# Side-chain swaps in a nanobody against a YlbF family regulator

The target is a YlbF family regulator from Clostridia.

Target sequence: MRRIDELKKEIIHEILNSEEYREYRRLQSEINRTPDLKRQVDEFRMRNFELQNSENVPDMFAAMENLNKEYADMRNQDIVNRYLMTEITFCRFMRDIYKDIAEAIDIDLDFLG

Starting nanobody, numbered sequentially along the chain: QVQLQESGGGLVQAGGSLRLSCAASGTIYKIKASGWYRQAPGKERELVAGISDSGRTAYADSVKGRFTISRDNAKNTVYLQMNSLKPEDTAVYYCAVIALLEFDPTLLNLYWGQGTQVTVSS

Here is the predicted structure of the unmutated complex.
């Protein structure tokens, strides 16, 4: 096994033990124990994601307003807010790691234009 | 978060022109769509013009041919050029933006400006 393979295992271990990951997983587990709430969160995220491919501007604005209204009660629950915030925090944590690696490698991508 | 700053409103004579600007600031990853709404006293808010990230536009029938929406992606700014203004165009105009934030590129958010008054006198 190469040294880099060992280091990959070590960083994965540290990520899984990070406060960012543990809090995200803790809140995810709480959401998962509430099937109706989990369903609403999953539906909200899926419908939101589908709007990213829309090109009909009036329908997009109308859909965003309706989506926010339909899920307002779900979105106002403290546990949902904390869950979404910890997801953002964890994604930022992971992106900082990727960013540092990408900057250090400095691969020439000029051919992509 | 995201803040929207509108400008360019004011008082103008019928037949005149105004250009509204809306600059978006904050931790924006991508603006998916921008638009202008208006609300006249006693009326419901209506979408006047919108533009998508691919450049597709839409206009309310009442302003088609007179208003033009455009954007400057480098400045995260959307513009509404309003020509041939009529007293019926008098309203508070609101900027609206649908965007992805830099640290959560998987969730669209809808943001509103505080509004700018446009008054068209006869």

All structures and binding effects described here are computed predictions; none has been measured at the bench.

1. For the S34G and L108W variant, we'd expect stronger binding than for the starting design. Binder position 34 only grazes target Phe61, as either serine or glycine. Trp108 keeps leucine's backbone hydrogen bond to target Asn48 and its contacts with Leu51 and Gln52, while trading packing against Met64 for packing against Asn48. Contacts shift elsewhere too, and neither swap can take the credit alone. This candidate becomes the current lead.

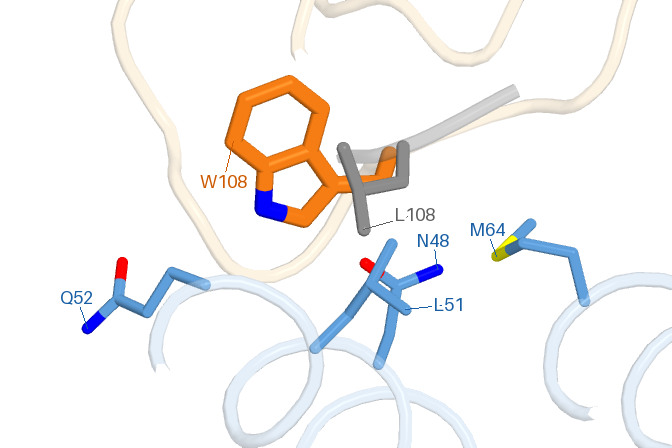
L108W beside target Asn48, Leu51, Gln52 and Met64, with the old side chain gray, the new one orange and target residues blue. Here and below, any dashes link polar atoms that lie close in one sampled model; the text counts only contacts that most of the models share.

2. With T106A, the binder may well hold the target less avidly than the current lead does. Binder Thr106 hydrogen-bonds to target Arg45 and rests against it and Phe49, whereas alanine only brushes Arg45 and Asn48. Losing the hydroxyl and some packing probably explains the cost, and threonine stays.

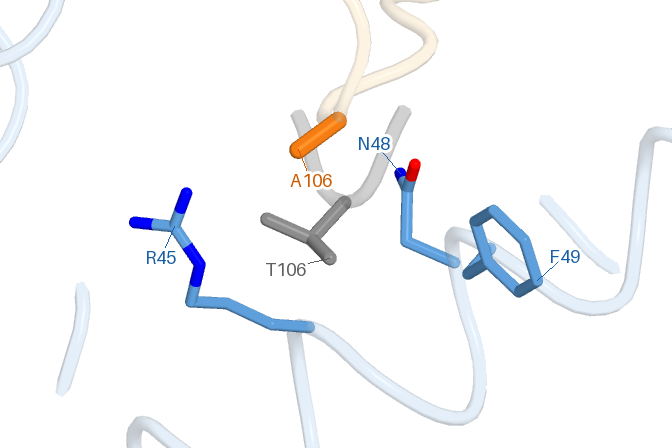
T106A with target Arg45, Asn48 and Phe49.

3. Consider P105L. Relative to the current lead, predicted affinity is lowered. Binder Pro105 lies against target Phe49, but leucine meets Arg95 instead. The change of partner suggests that the third binding loop, CDR3, rearranges unfavorably around leucine. The swap is dropped.

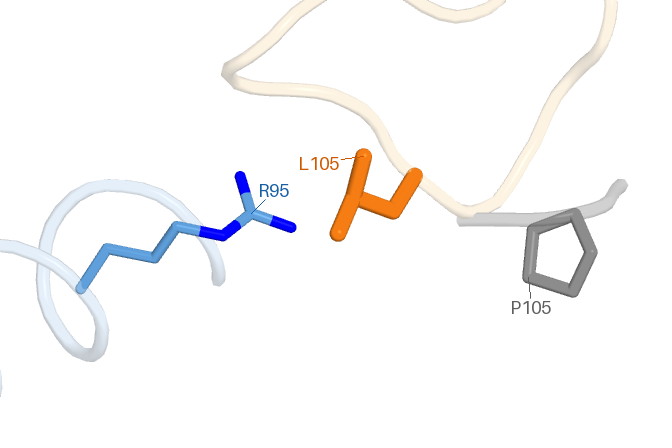
P105L near target Arg95, with the old binder overlaid on the new pose.

4. For the P105F variant, we'd expect weaker binding than the current lead's. Proline's contact with target Phe49 disappears, and the phenylalanine finds no steady partner. A large hydrophobic ring presumably offers little unless it can be buried. The lead is unchanged.

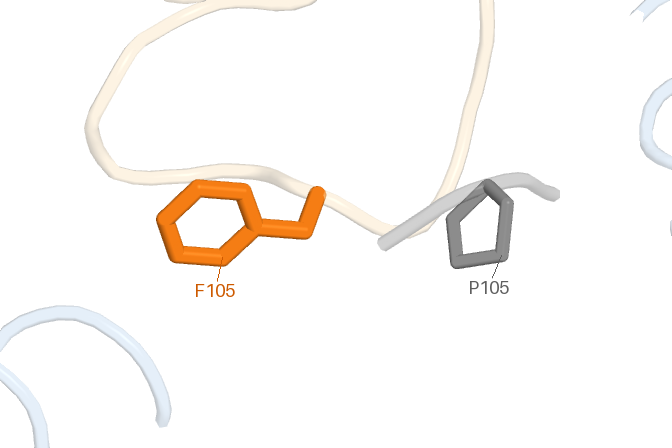
P105F, with the old binder overlaid on the new pose and no target residue near enough to draw.

5. With E102G and T106Y, the binder is predicted to bind less avidly than the current lead. Binder Glu102 forms salt bridges with target Arg92 and Arg95, which glycine cannot supply. Tyr106 still lies against target Arg45 and Phe49 but lacks threonine's hydrogen bond. Either loss could matter, and neither swap is kept.

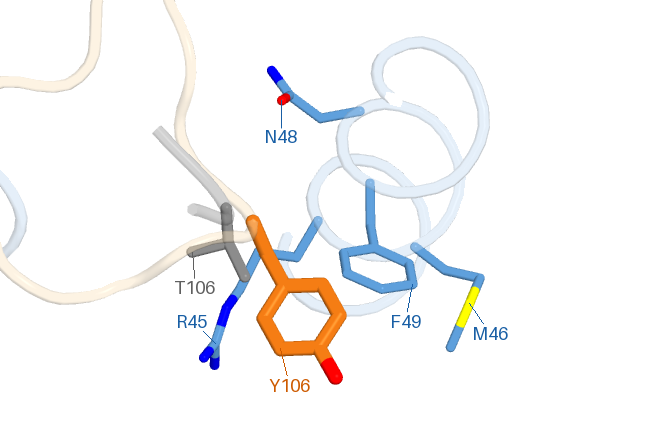
T106Y with target Arg45, Met46, Asn48 and Phe49.

6. Consider K32L with L107I. Modelled affinity falls below the current lead's. Binder Leu32 stays against target Gln52 and Met60 but loses lysine's hydrogen bond to the Gln52 backbone. Ile107 gives up a backbone hydrogen bond to target Asn48 and shifts from Ile88 toward Phe44 and Arg45. The lost hydrogen bonds may outweigh the new packing, and both swaps are dropped.

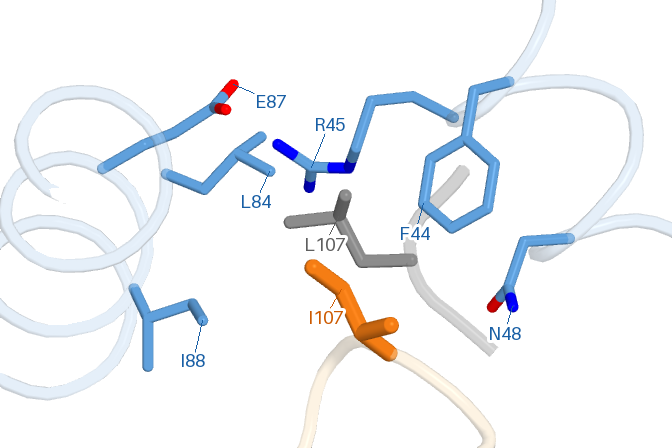
L107I among target Phe44, Arg45, Asn48, Leu84, Glu87 and Ile88.

7. For the E102R variant, we'd expect binding to be weaker than the current lead's. Glutamate's salt bridges to target Arg92 and Arg95 vanish, along with its packing against Ile88 and Cys91, and the new arginine makes no lasting contact. This single swap suggests that the positively charged patch prefers an acidic partner. The binder keeps Glu102.

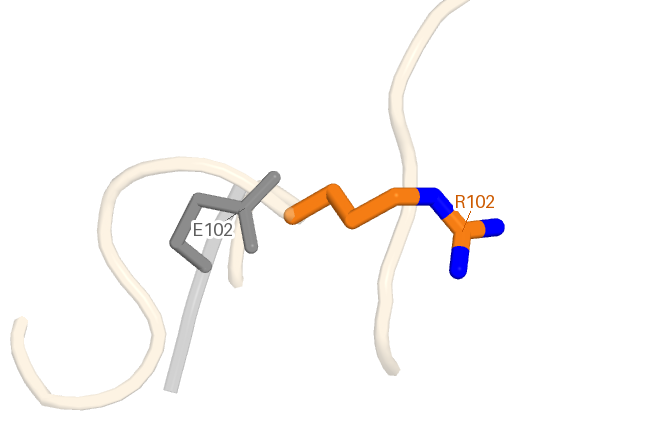
E102R, with the old binder superimposed on the new pose and no target residue within drawing range.

8. With F103P and P105N, the binder may well bind more avidly than the current lead, according to the prediction. Binder Pro103 retains contact with target Arg95 but gives up Cys91 and Tyr98. Asn105 leaves target Phe49 for Glu87, and its backbone hydrogen-bonds to target Arg45. Binder Leu107 also gains packing against target Phe44 and Asn48, so the pair may seat the loop better. This candidate becomes the lead.

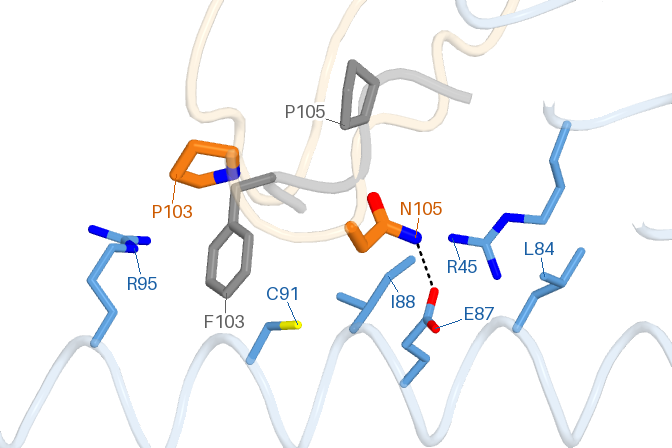
F103P and P105N near target Arg45, Glu87, Cys91 and Arg95, with the old binder overlaid on the new pose.

9. Consider A96I with N105A. Predicted affinity is about level with the current lead's. Binder position 96 touches target Phe61 either way. Ala105 loses the backbone hydrogen bond to target Arg45 and only skims Glu87, but binder Thr106 gains a hydrogen bond to that glutamate. Gains and losses may cancel, and the lead stands.

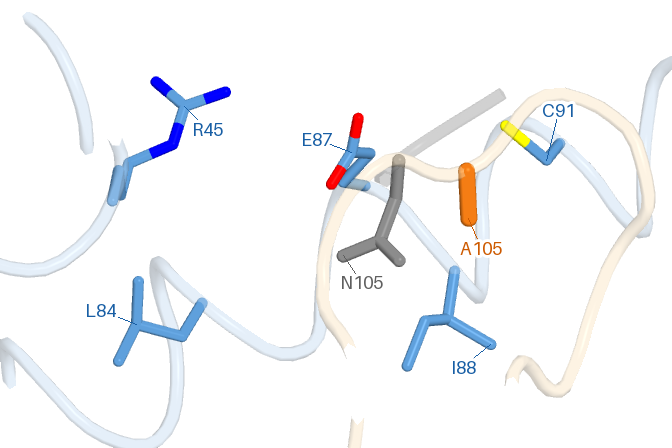
N105A with target Arg45, Leu84, Glu87, Ile88 and Cys91.

10. For the N105P variant, we'd expect weaker binding than the current lead's. Proline returns to target Phe49, giving up the Arg45 hydrogen bond and the Glu87 contact. Binder Asp104 gains a salt bridge to target Arg45 but also approaches the like-charged Glu87. This reversal isolates position 105: alongside binder Pro103, asparagine is favored over proline, and it stays.

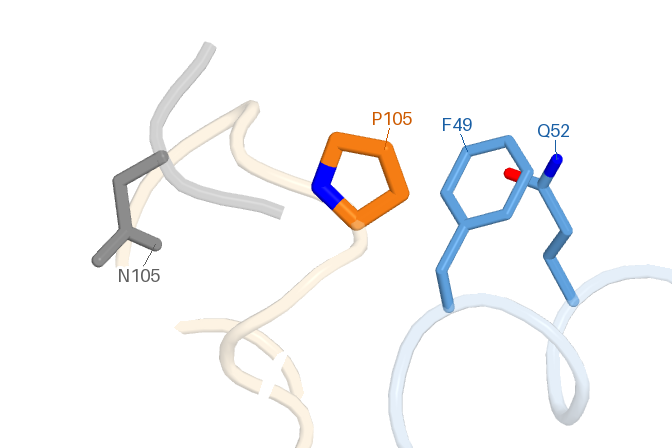
N105P near target Phe49 and Gln52, with the old binder overlaid on the new pose.

11. With S54P and L107K, the binder is expected to bind far less avidly than the current lead. Binder position 54 has no steady contact before or after. Leu107 nestles against target Phe44, Asn48 and Leu84; lysine trades that packing for a salt bridge to Glu87 and a backbone hydrogen bond to Asn48, while nearing the target's positive Arg45. Charge probably suits this partly hydrophobic site poorly, though Pro54 could also strain its own loop. Neither swap is kept.

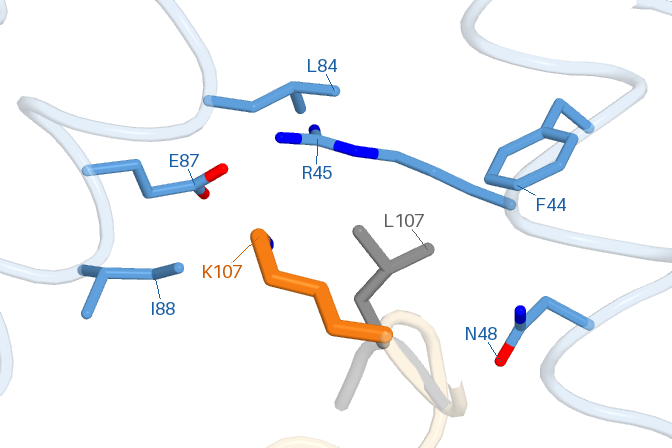
L107K among target Phe44, Arg45, Asn48, Leu84, Glu87 and Ile88.

12. Consider A33R with E102R. Predicted affinity drops far below the current lead's. In the lead, binder Ala33 sits against target Phe61, and Glu102 pairs with target Arg92 and Arg95. The candidate cannot be placed reliably on the target, so crowding and charge repulsion are only guesses. The lead is unchanged.

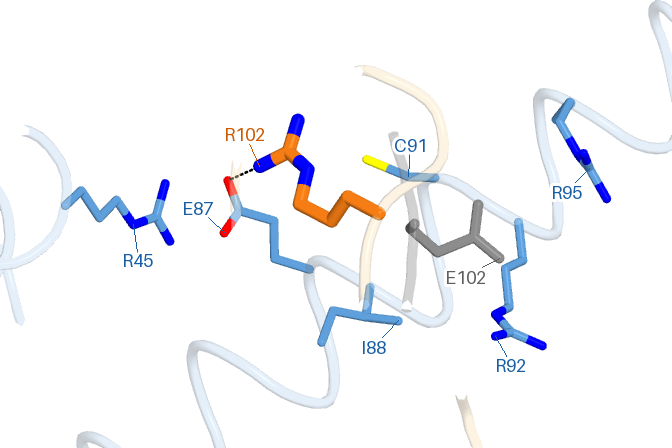
E102R with target Arg45, Glu87, Ile88, Cys91, Arg92 and Arg95.

13. For the W108L variant, we'd expect stronger binding than the current lead's. Both residues hydrogen-bond through the backbone to target Asn48, but tryptophan here packs only against Gln52, while leucine also reaches Leu51, Met60 and Met64. The smaller side chain seems to fit better, even though binder Lys32 loses its contacts. This candidate becomes the lead, undoing one of the first swaps while keeping Gly34.

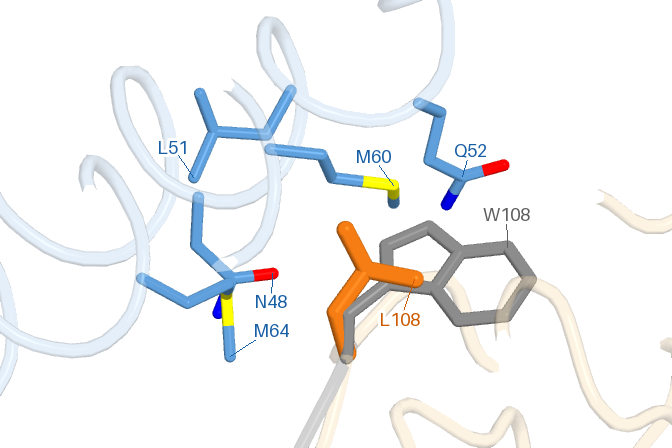
W108L with target Asn48, Leu51, Gln52, Met60 and Met64.

14. With I98M and E102Y, the binder is predicted to bind much less avidly than the current lead. Binder Met98 meets target Met60, Phe61 and Met64, just as isoleucine does. Tyr102 lies against target Ile88, Arg92 and Arg95 but forms no salt bridges. The missing charge is the likelier cause, although the swaps are not tested apart. Both are dropped.

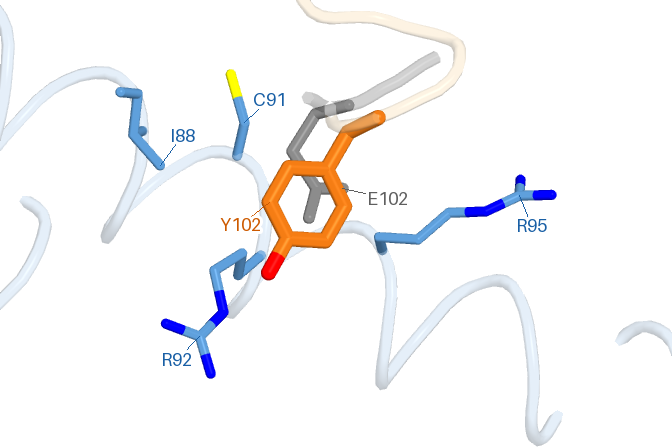
E102Y with target Ile88, Cys91, Arg92 and Arg95.

15. Consider V97I. Relative to the current lead, computed affinity is essentially neither raised nor lowered. Either side chain only grazes target Phe61, and no other contacts change, so the extra carbon appears to add nothing. The binder keeps Val97.

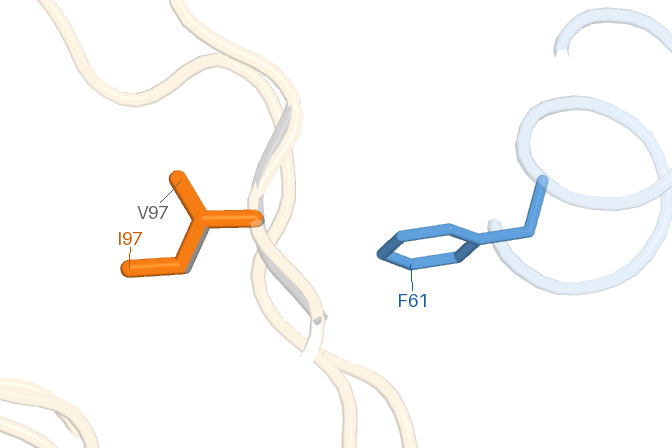
V97I beside target Phe61.

16. For the G34S and N105R variant, we'd expect far weaker binding than the current lead's. Binder position 34 makes only glancing contact in either form. In the lead, Asn105 now hydrogen-bonds to target Glu87 and rests against Ile88, whereas arginine finds no stable partner. Its bulk may unsettle the loop, though Ser34 could contribute. Neither swap is kept.

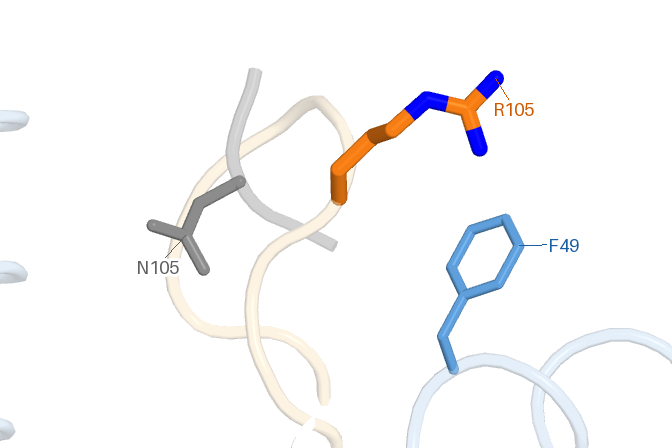
N105R near target Phe49, with the old binder overlaid on the new pose.

The best design overall is candidate 13, which carries S34G, F103P and P105N and is predicted to bind far better than the starting nanobody.

Final sequence: QVQLQESGGGLVQAGGSLRLSCAASGTIYKIKAGGWYRQAPGKERELVAGISDSGRTAYADSVKGRFTISRDNAKNTVYLQMNSLKPEDTAVYYCAVIALLEPDNTLLNLYWGQGTQVTVSS

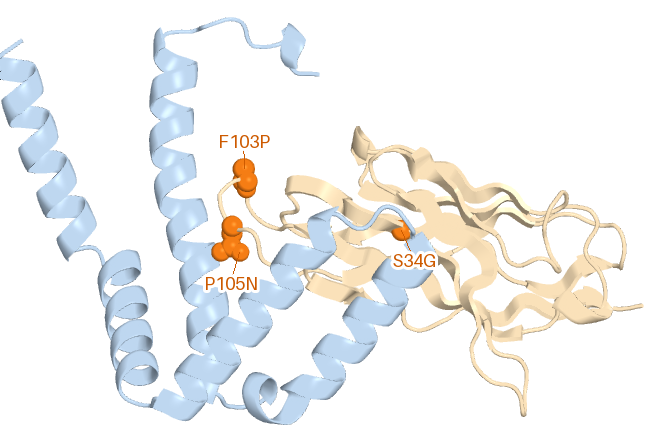
The final complex, with the target pale blue, the binder pale orange and the side chains that differ from the start as orange spheres.

The predictions favor a binder whose CDR3 combines charge pairing with hydrophobic fit. Binder Glu102 supplies the negative charge for target Arg92 and Arg95. Leucine at binder position 107 covers target Asn48 and Leu84, and leucine at 108 fits against Leu51, Gln52, Met60 and Met64. Target Phe61 is surrounded by binder Ala33, Tyr37, Ala96, Ile98 and Leu110, a largely nonpolar group.

Within the loop, the predictions favor compact polar residues: Asn105 for target Glu87, and Thr106 against target Phe49. Alanine at 105 is tolerated alongside A96I. Binder Gly34 and Pro103 belong to the best design, but their separate contributions are unknown. The changes to avoid are removing or reversing the charge at 102, placing a large side chain at 105, trimming 106 to alanine, enlarging 108 to tryptophan in the final loop and, probably, putting a positive charge at 107.